# A nanobody against a DUF721 domain-containing protein

The target was a DUF721 domain-containing protein from Bacteroidota.

Target sequence: MNEFSRTNEKKISQVFHELLRAYGISRQYDEYRLKSEWENVVGKSIAEQTLSLVIEKEVLFVKLKSPSLRQELAYAKTRLMNALNKSVGKELIREIVFN

Starting nanobody, numbered sequentially along the chain: EVQLVESGGGLVQAGDSLRLSCTASGRTLSDYVVAWFRQAPGKEREFVSVIYLSDGSTDYADSVRGRFSISADSAKNTVYLQMNSLKPEDTAVYYCAVSQFQFFSPPSLGRYADHWGQGTQVTVSS

This is the structural model for those sequences.
Amino acid sequence: MNEFSRTNEKKISQVFHELLRAYGISRQYDEYRLKSEWENVVGKSIAEQTLSLVIEKEVLFVKLKSPSLRQELAYAKTRLMNALNKSVGKELIREIVFN
Amino acid sequence: EVQLVESGGGLVQAGDSLRLSCTASGRTLSDYVVAWFRQAPGKEREFVSVIYLSDGSTDYADSVRGRFSISADSAKNTVYLQMNSLKPEDTAVYYCAVSQFQFFSPPSLGRYADHWGQGTQVTVSS
Repeated sequence: MNEFSRTNEKKISQVFHELLRAYGISRQYDEYRLKSEWENVVGKSIAEQTLSLVIEKEVLFVKLKSPSLRQELAYAKTRLMNALNKSVGKELIREIVFN
Repeated sequence: EVQLVESGGGLVQAGDSLRLSCTASGRTLSDYVVAWFRQAPGKEREFVSVIYLSDGSTDYADSVRGRFSISADSAKNTVYLQMNSLKPEDTAVYYCAVSQFQFFSPPSLGRYADHWGQGTQVTVSS
């Protein structure tokens, strides 16, 4: 392997690691933003009944205190997802799961 | 915090009209769901009318459809309920309620509204 090939391999590896770090920071920020916008989208009543919000692989997992509220939100799942993505200005989630 | 004040209630005769107002303070009502509920003595609170301020769509309970009309004035941060052809059965305390969540059905608004007003009395005599 010549000197130029080894140098290019090191630069590519460094860029790849910096890209992975940037994705990690950007994802943490986007998740923070979506959780911060939850109450603004769903209102105080729903937010007070929300036990947890977790995002994994573009899926928002929502745990709610009330089974009847869970059913109402499940009925409105697609509209809720679209409202959340609009609030953060990008398509951060592609599915919502109610636990 | 959002605060809601209802006004416009009173004593009227059957067949008369009244207009109720629900004025919000603390936050602008744009993109809220605003509903009117009423409760007669000894009865459960019941849905009357709703306006979805995000798109202006409205709905009414069957008992008031065609007689009541809901509207909004965004400049005054106020929602109105115009009540025509009033009947003694319309006698109740009228409450306005608001929700930021745009997708509740009317029964769910009664359970999960974010804020309620204190109510205004409407009494319709024969």

All structures and binding outcomes here came from prediction, not measurement.

## 1. p.Asp114Ser

Asp114, in the binder's CDR3 loop, lay against target Gly43 and hydrogen-bonded to the backbone of Lys44 and Ser45. With serine, predicted affinity fell sharply. No reliable pose emerged. Those target residues begin a helix, where exposed backbone amides suit a carboxylate, and a short, neutral serine was probably a poor substitute.

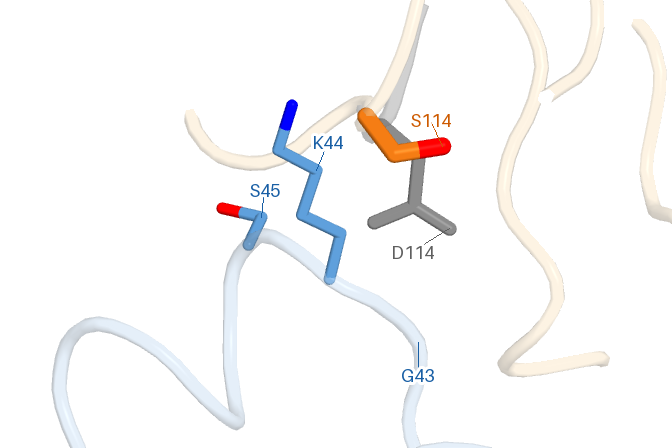
Binder p.Asp114Ser overlaid on the earlier pose near target Gly43, Lys44 and Ser45, with the old side chain gray, the new one orange and target residues blue. These views use one predicted model apiece and draw its polar contacts as dashes; only those that persist from model to model count as bonds in the text.

## 2. p.Tyr112Arg

Tyr112, also in CDR3, rested on target Leu69 and hydrogen-bonded to Ser45, Ser66, Ser68 and the Leu69 backbone. The arginine design ranked worse than the running best, still the starting nanobody. Its placement was uncertain, but a flexible, charged chain seemed ill suited to replacing a rigid ring and its hydroxyl.

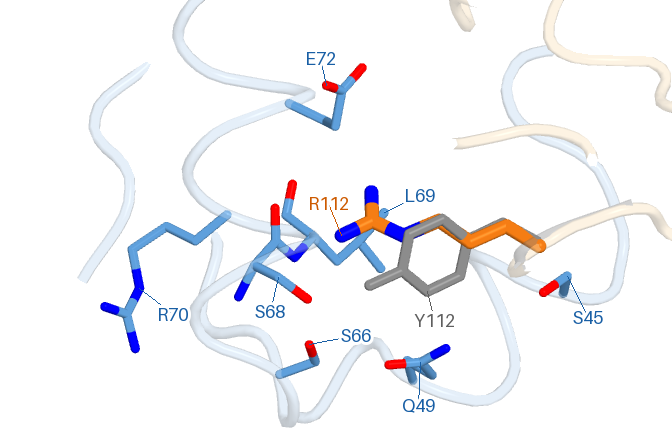
Binder p.Tyr112Arg overlaid on the earlier pose near target Ser45, Ser66, Ser68 and Leu69.

## 3. p.Tyr112Pro

The binder's Tyr112 used its own backbone for the bond to target Ser45, while its ring covered Leu69. Proline was strongly disfavored by the calculation, and no dependable complex resulted. Besides removing the phenol, proline lacks an amide hydrogen and restricts the backbone, which may have compounded the loss.

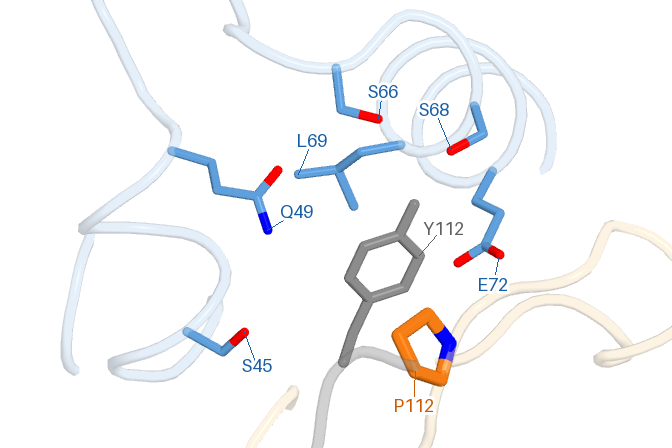
Binder p.Tyr112Pro with target Ser45, Ser66, Ser68 and Leu69.

## 4. p.Phe103Ile

The CDR3 residue Phe103 leaned on Ala76 and Arg79 of a target helix. Predicted affinity was much lower with isoleucine. The binding mode was unresolved; plausibly, a branched chain could not match a flat ring's coverage of the small alanine and the long arginine.

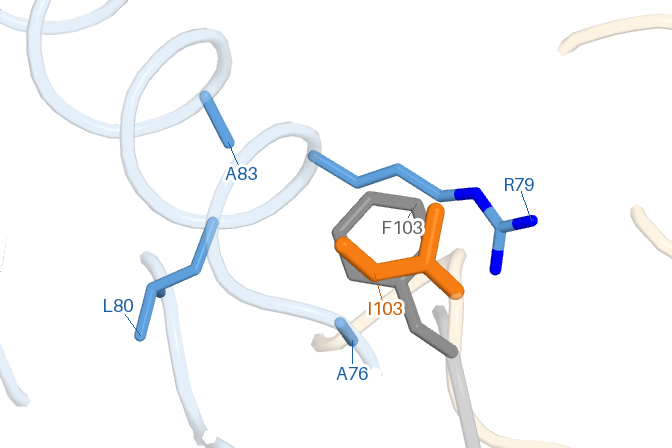
Binder p.Phe103Ile with target Ala76, Arg79, Leu80 and Ala83.

## 5. p.Phe104Arg

The binder's neighboring Phe104 touched target Ile46 and Leu69. The swap to arginine was computed to be unfavorable. The model settled on no trustworthy pose, though placing a charge against these hydrocarbon side chains would likely be costly.

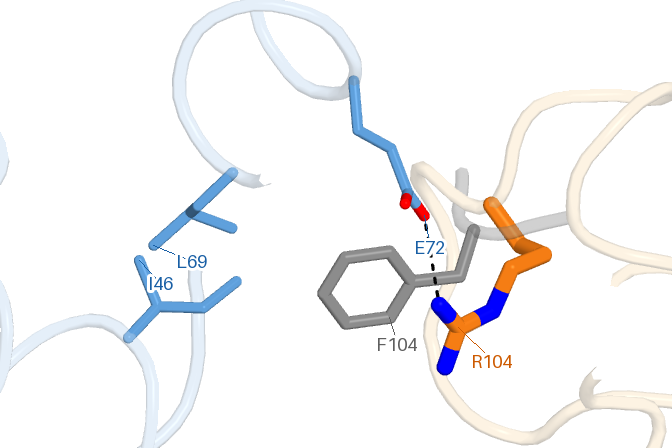
Binder p.Phe104Arg with target Ile46, Leu69 and Glu72.

## 6. p.Ser108Gly

Ser108 in CDR3 sat against target Glu72 and hydrogen-bonded to it. With glycine, predicted affinity rose, and this design became the running best. Gly108 only grazed Glu72, but binder Ser105 gained a hydrogen bond to that glutamate, and binder Phe103 reached target Leu80. Removing the hydroxyl may have let the loop settle with a better-placed donor.

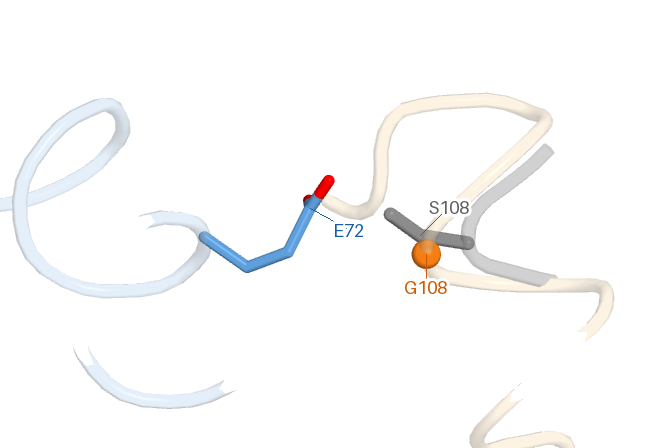
Binder p.Ser108Gly with target Glu72.

## 7. p.Asp114Ser

In the Gly108 design, binder Asp114 still contacted target Gly43 and the backbone of Lys44 and Ser45. Serine ranked worse, scarcely reaching Ser45. Binder Gln100 shifted its hydrogen bond from the target's Asn40 backbone to that of Lys44. Binder Tyr112 gained contact with target Ser68 but lost its backbone bond to Ser45, suggesting that the aspartate also held its neighbors in position.

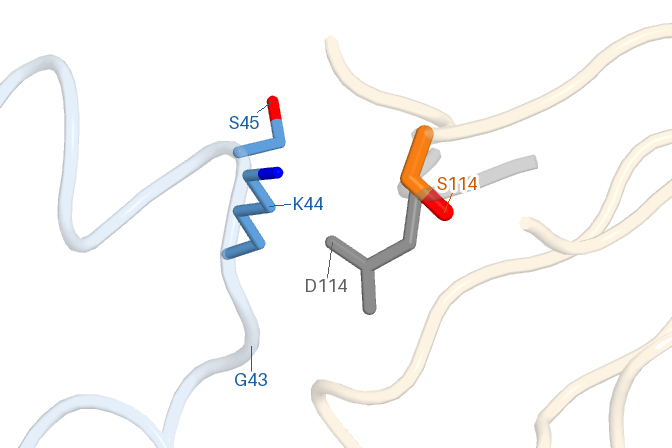
Binder p.Asp114Ser with target Gly43, Lys44 and Ser45.

## 8. p.Gly108Ala

Binder Gly108 made only glancing contact with target Glu72. Alanine was favored by the calculation and was carried forward in the running best. Its methyl group nestled against Glu72, and binder Asp114 gained contact with target Lys44. Alanine probably filled a small gap and steadied the loop without restoring a competing hydroxyl.

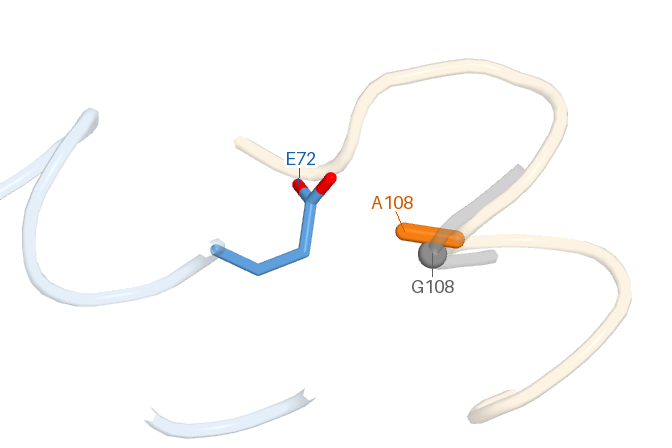
Binder p.Gly108Ala with target Glu72.

## 9. p.Arg111Glu

Arg111 in CDR3 had no consistent contact with the target. Predicted affinity fell with glutamate. Glu111 brushed target Ser68, and binder Asp114 lost its packing against target Lys44. The charge reversal may have disturbed the loop or been repelled by target Glu72, but the contacts left the cause open.

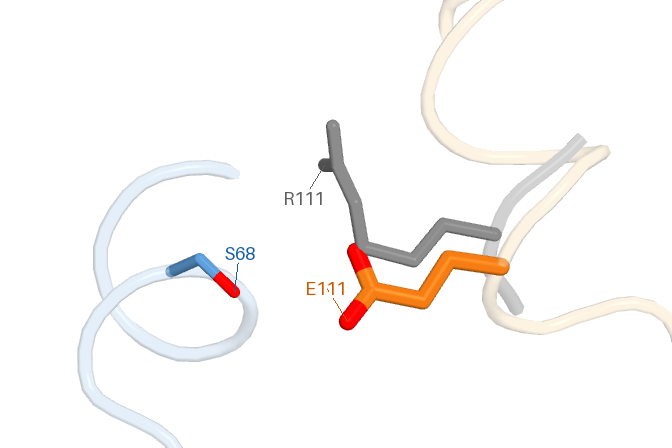
Binder p.Arg111Glu with target Ser68.

## 10. p.Arg111Ser

This swap replaced the same binder arginine, which lacked a steady target partner, with a small neutral residue. The design ranked worse. Ser111 found no lasting partner either, so the contacts offered no explanation. Since both replacements lost ground, arginine itself may have contributed through loop shape or long-range charge.

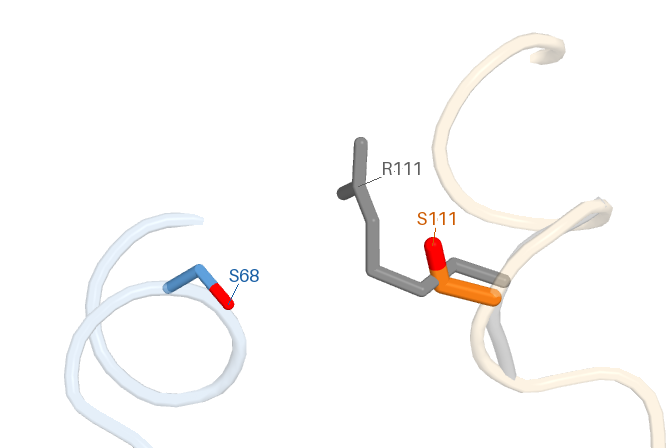
Binder p.Arg111Ser with target Ser68.

## 11. p.Asp114Ser

In the Ala108 design, binder Asp114 fitted against target Gly43 and Lys44 while bonding to the Lys44 and Ser45 backbone. Predicted affinity was far lower with serine, which hardly met Ser45. Again binder Gln100 traded target Asn40 for Lys44, and binder Tyr112 lost its backbone bond to Ser45. The dependence on aspartate thus persisted in all the backgrounds tested.

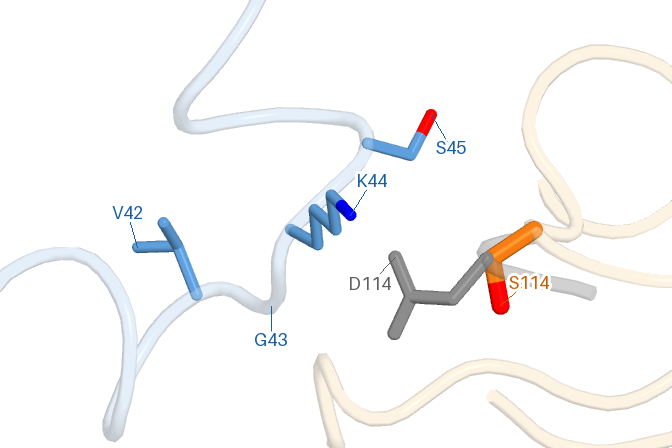
Binder p.Asp114Ser with target Val42, Gly43, Lys44 and Ser45.

## 12. p.Ala108Val

The methyl group of binder Ala108 rested against target Glu72. Enlarging it to valine was computed to be highly unfavorable. Val108 kept that contact, but binder Asp114 no longer pressed against target Lys44. The branched side chain was probably too bulky for a spot that had accommodated glycine, serine and alanine.

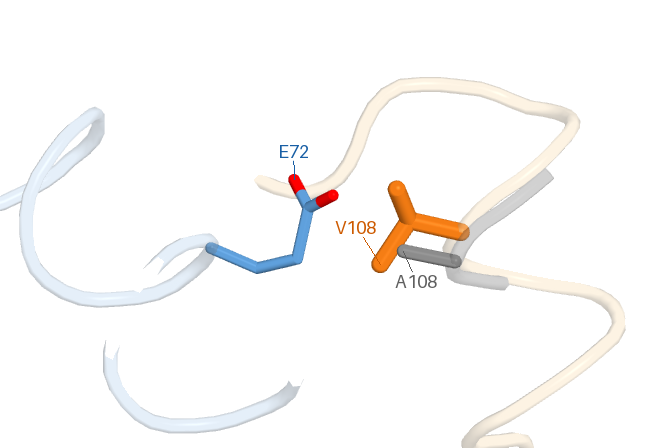
Binder p.Ala108Val with target Glu72.

## 13. p.Phe103Ile

With Ala108 in place, binder Phe103 lay across target Ala76 and Arg79. The isoleucine design ranked far worse and yielded no credible pose. As before, hydrophobicity alone seemed insufficient here without the ring's reach or flatness.

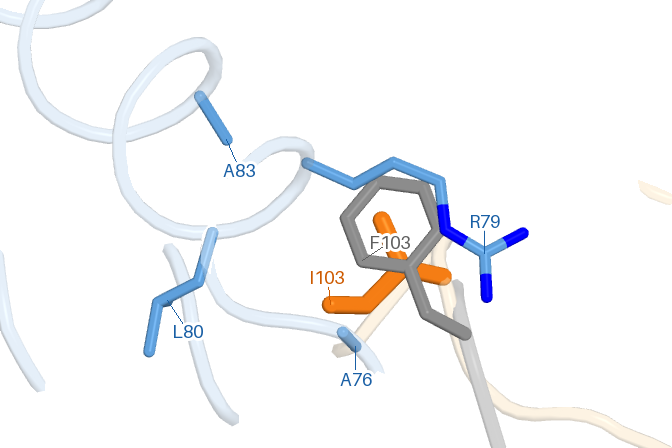
Binder p.Phe103Ile with target Ala76, Arg79, Leu80 and Ala83.

## 14. p.Ser105Lys

Ser105 in CDR3 hydrogen-bonded to target Glu72. Lysine was disfavored by the calculation. It formed no salt bridge with the glutamate and only skimmed target Tyr75, while binder Tyr112 lost its bond to target Ser66. Lysine was probably too long to use the geometry that had suited serine.

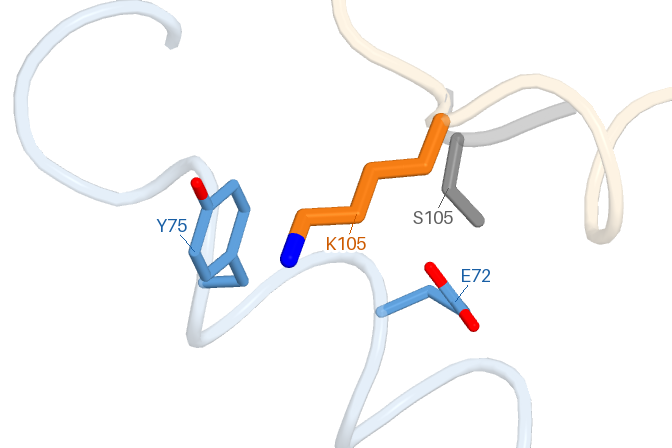
Binder p.Ser105Lys with target Glu72 and Tyr75.

## 15. p.Tyr112Ala

Binder Tyr112 still covered target Leu69 and bonded to Ser45, Ser66, Ser68 and the Leu69 backbone. Predicted affinity fell steeply with alanine, and the complex could not be placed with confidence. Alanine retains an ordinary backbone, so the missing ring and hydroxyl were the likely cause, consistent with the arginine and proline swaps.

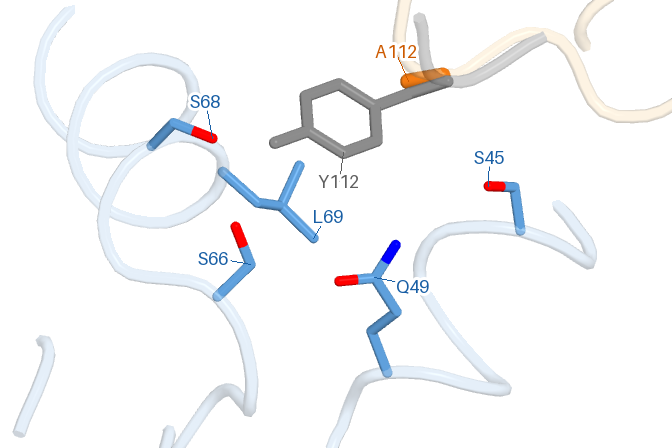
Binder p.Tyr112Ala overlaid on the earlier pose near target Ser45, Ser66, Ser68 and Leu69.

## 16. p.Phe104Ile

Binder Phe104 lay against the hydrophobic target residues Ile46 and Leu69. Predicted affinity was higher with isoleucine, and this design took over as the running best. Ile104 made only light contact with target Ile46 and Glu72. Binder Tyr112 gained contact with target Gln49, while Phe103 left target Ala76 and Asp114 lost its packing against Lys44. These mixed changes did not clearly explain the gain, although a smaller nonpolar group may have eased crowding without introducing arginine's charge.

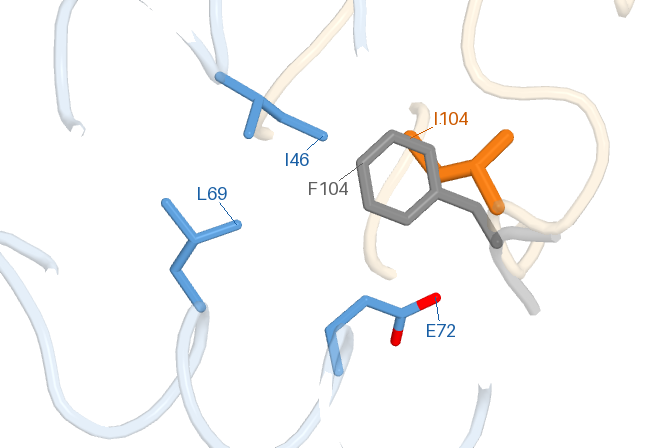
Binder p.Phe104Ile with target Ile46, Leu69 and Glu72.

## 17. p.Phe101Val

Phe101 in CDR3 reached across a hydrophobic patch formed by target Val42, Ile46 and Leu73. The valine design ranked much worse, with Val101 retaining only Val42. Binder Phe103 moved from target Ala83 toward Val41, Val42 and Ala76, and binder Gln100 lost its hold on target Asn40 and Gly43. The loop apparently rearranged around a space that valine was too small to fill.

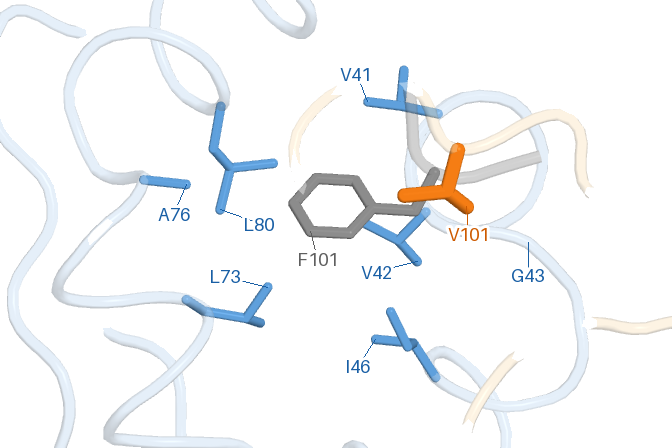
Binder p.Phe101Val with target Val41, Val42, Ile46, Leu73 and Ala76.

## The final design

The best design overall was design 16, carrying p.Phe104Ile and p.Ser108Ala, the latter reached by way of glycine. It ranked far better than the starting nanobody and had a confidently predicted interface.

Final sequence: EVQLVESGGGLVQAGDSLRLSCTASGRTLSDYVVAWFRQAPGKEREFVSVIYLSDGSTDYADSVRGRFSISADSAKNTVYLQMNSLKPEDTAVYYCAVSQFQFISPPALGRYADHWGQGTQVTVSS

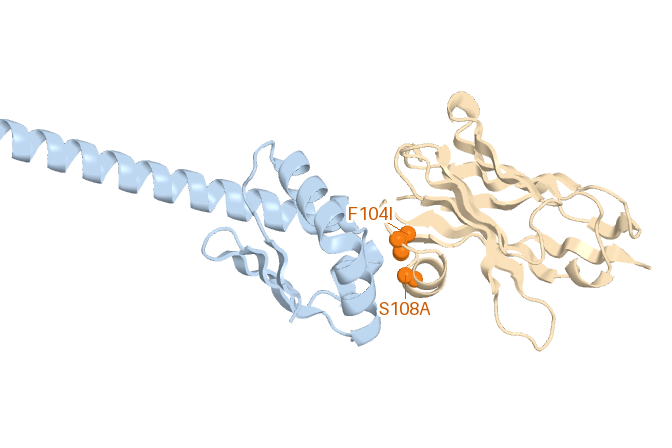
The final complex, with the target pale blue, the binder pale orange and side chains differing from the start shown as orange spheres.

## What the target wanted

CDR3 carried the modelled interface. The predictions favored a large hydrophobic ring at binder position 101 for target Val42, Ile46 and Leu73, and another at 103 for Arg79 and the nearby alanines. They favored binder Tyr112, with its ring against target Leu69 and hydrogen bonds to Ser66 and Ser68, and binder Asp114 facing the backbone of target Lys44 and Ser45. Binder Gln100 bonded to the target's Asn40 backbone but was never varied.

Around target Glu72, the calculations preferred small binder residues: serine at 105 for hydrogen bonding and alanine at 108 for packing. They also preferred a moderate nonpolar side chain, isoleucine, at 104, and kept Arg111 despite its lack of steady contact.

The predictions argued against replacing the rings at binder positions 101, 103 and 112, giving up the carboxylate at 114, placing long cationic chains at 104 or 105, or adding branched bulk at 108.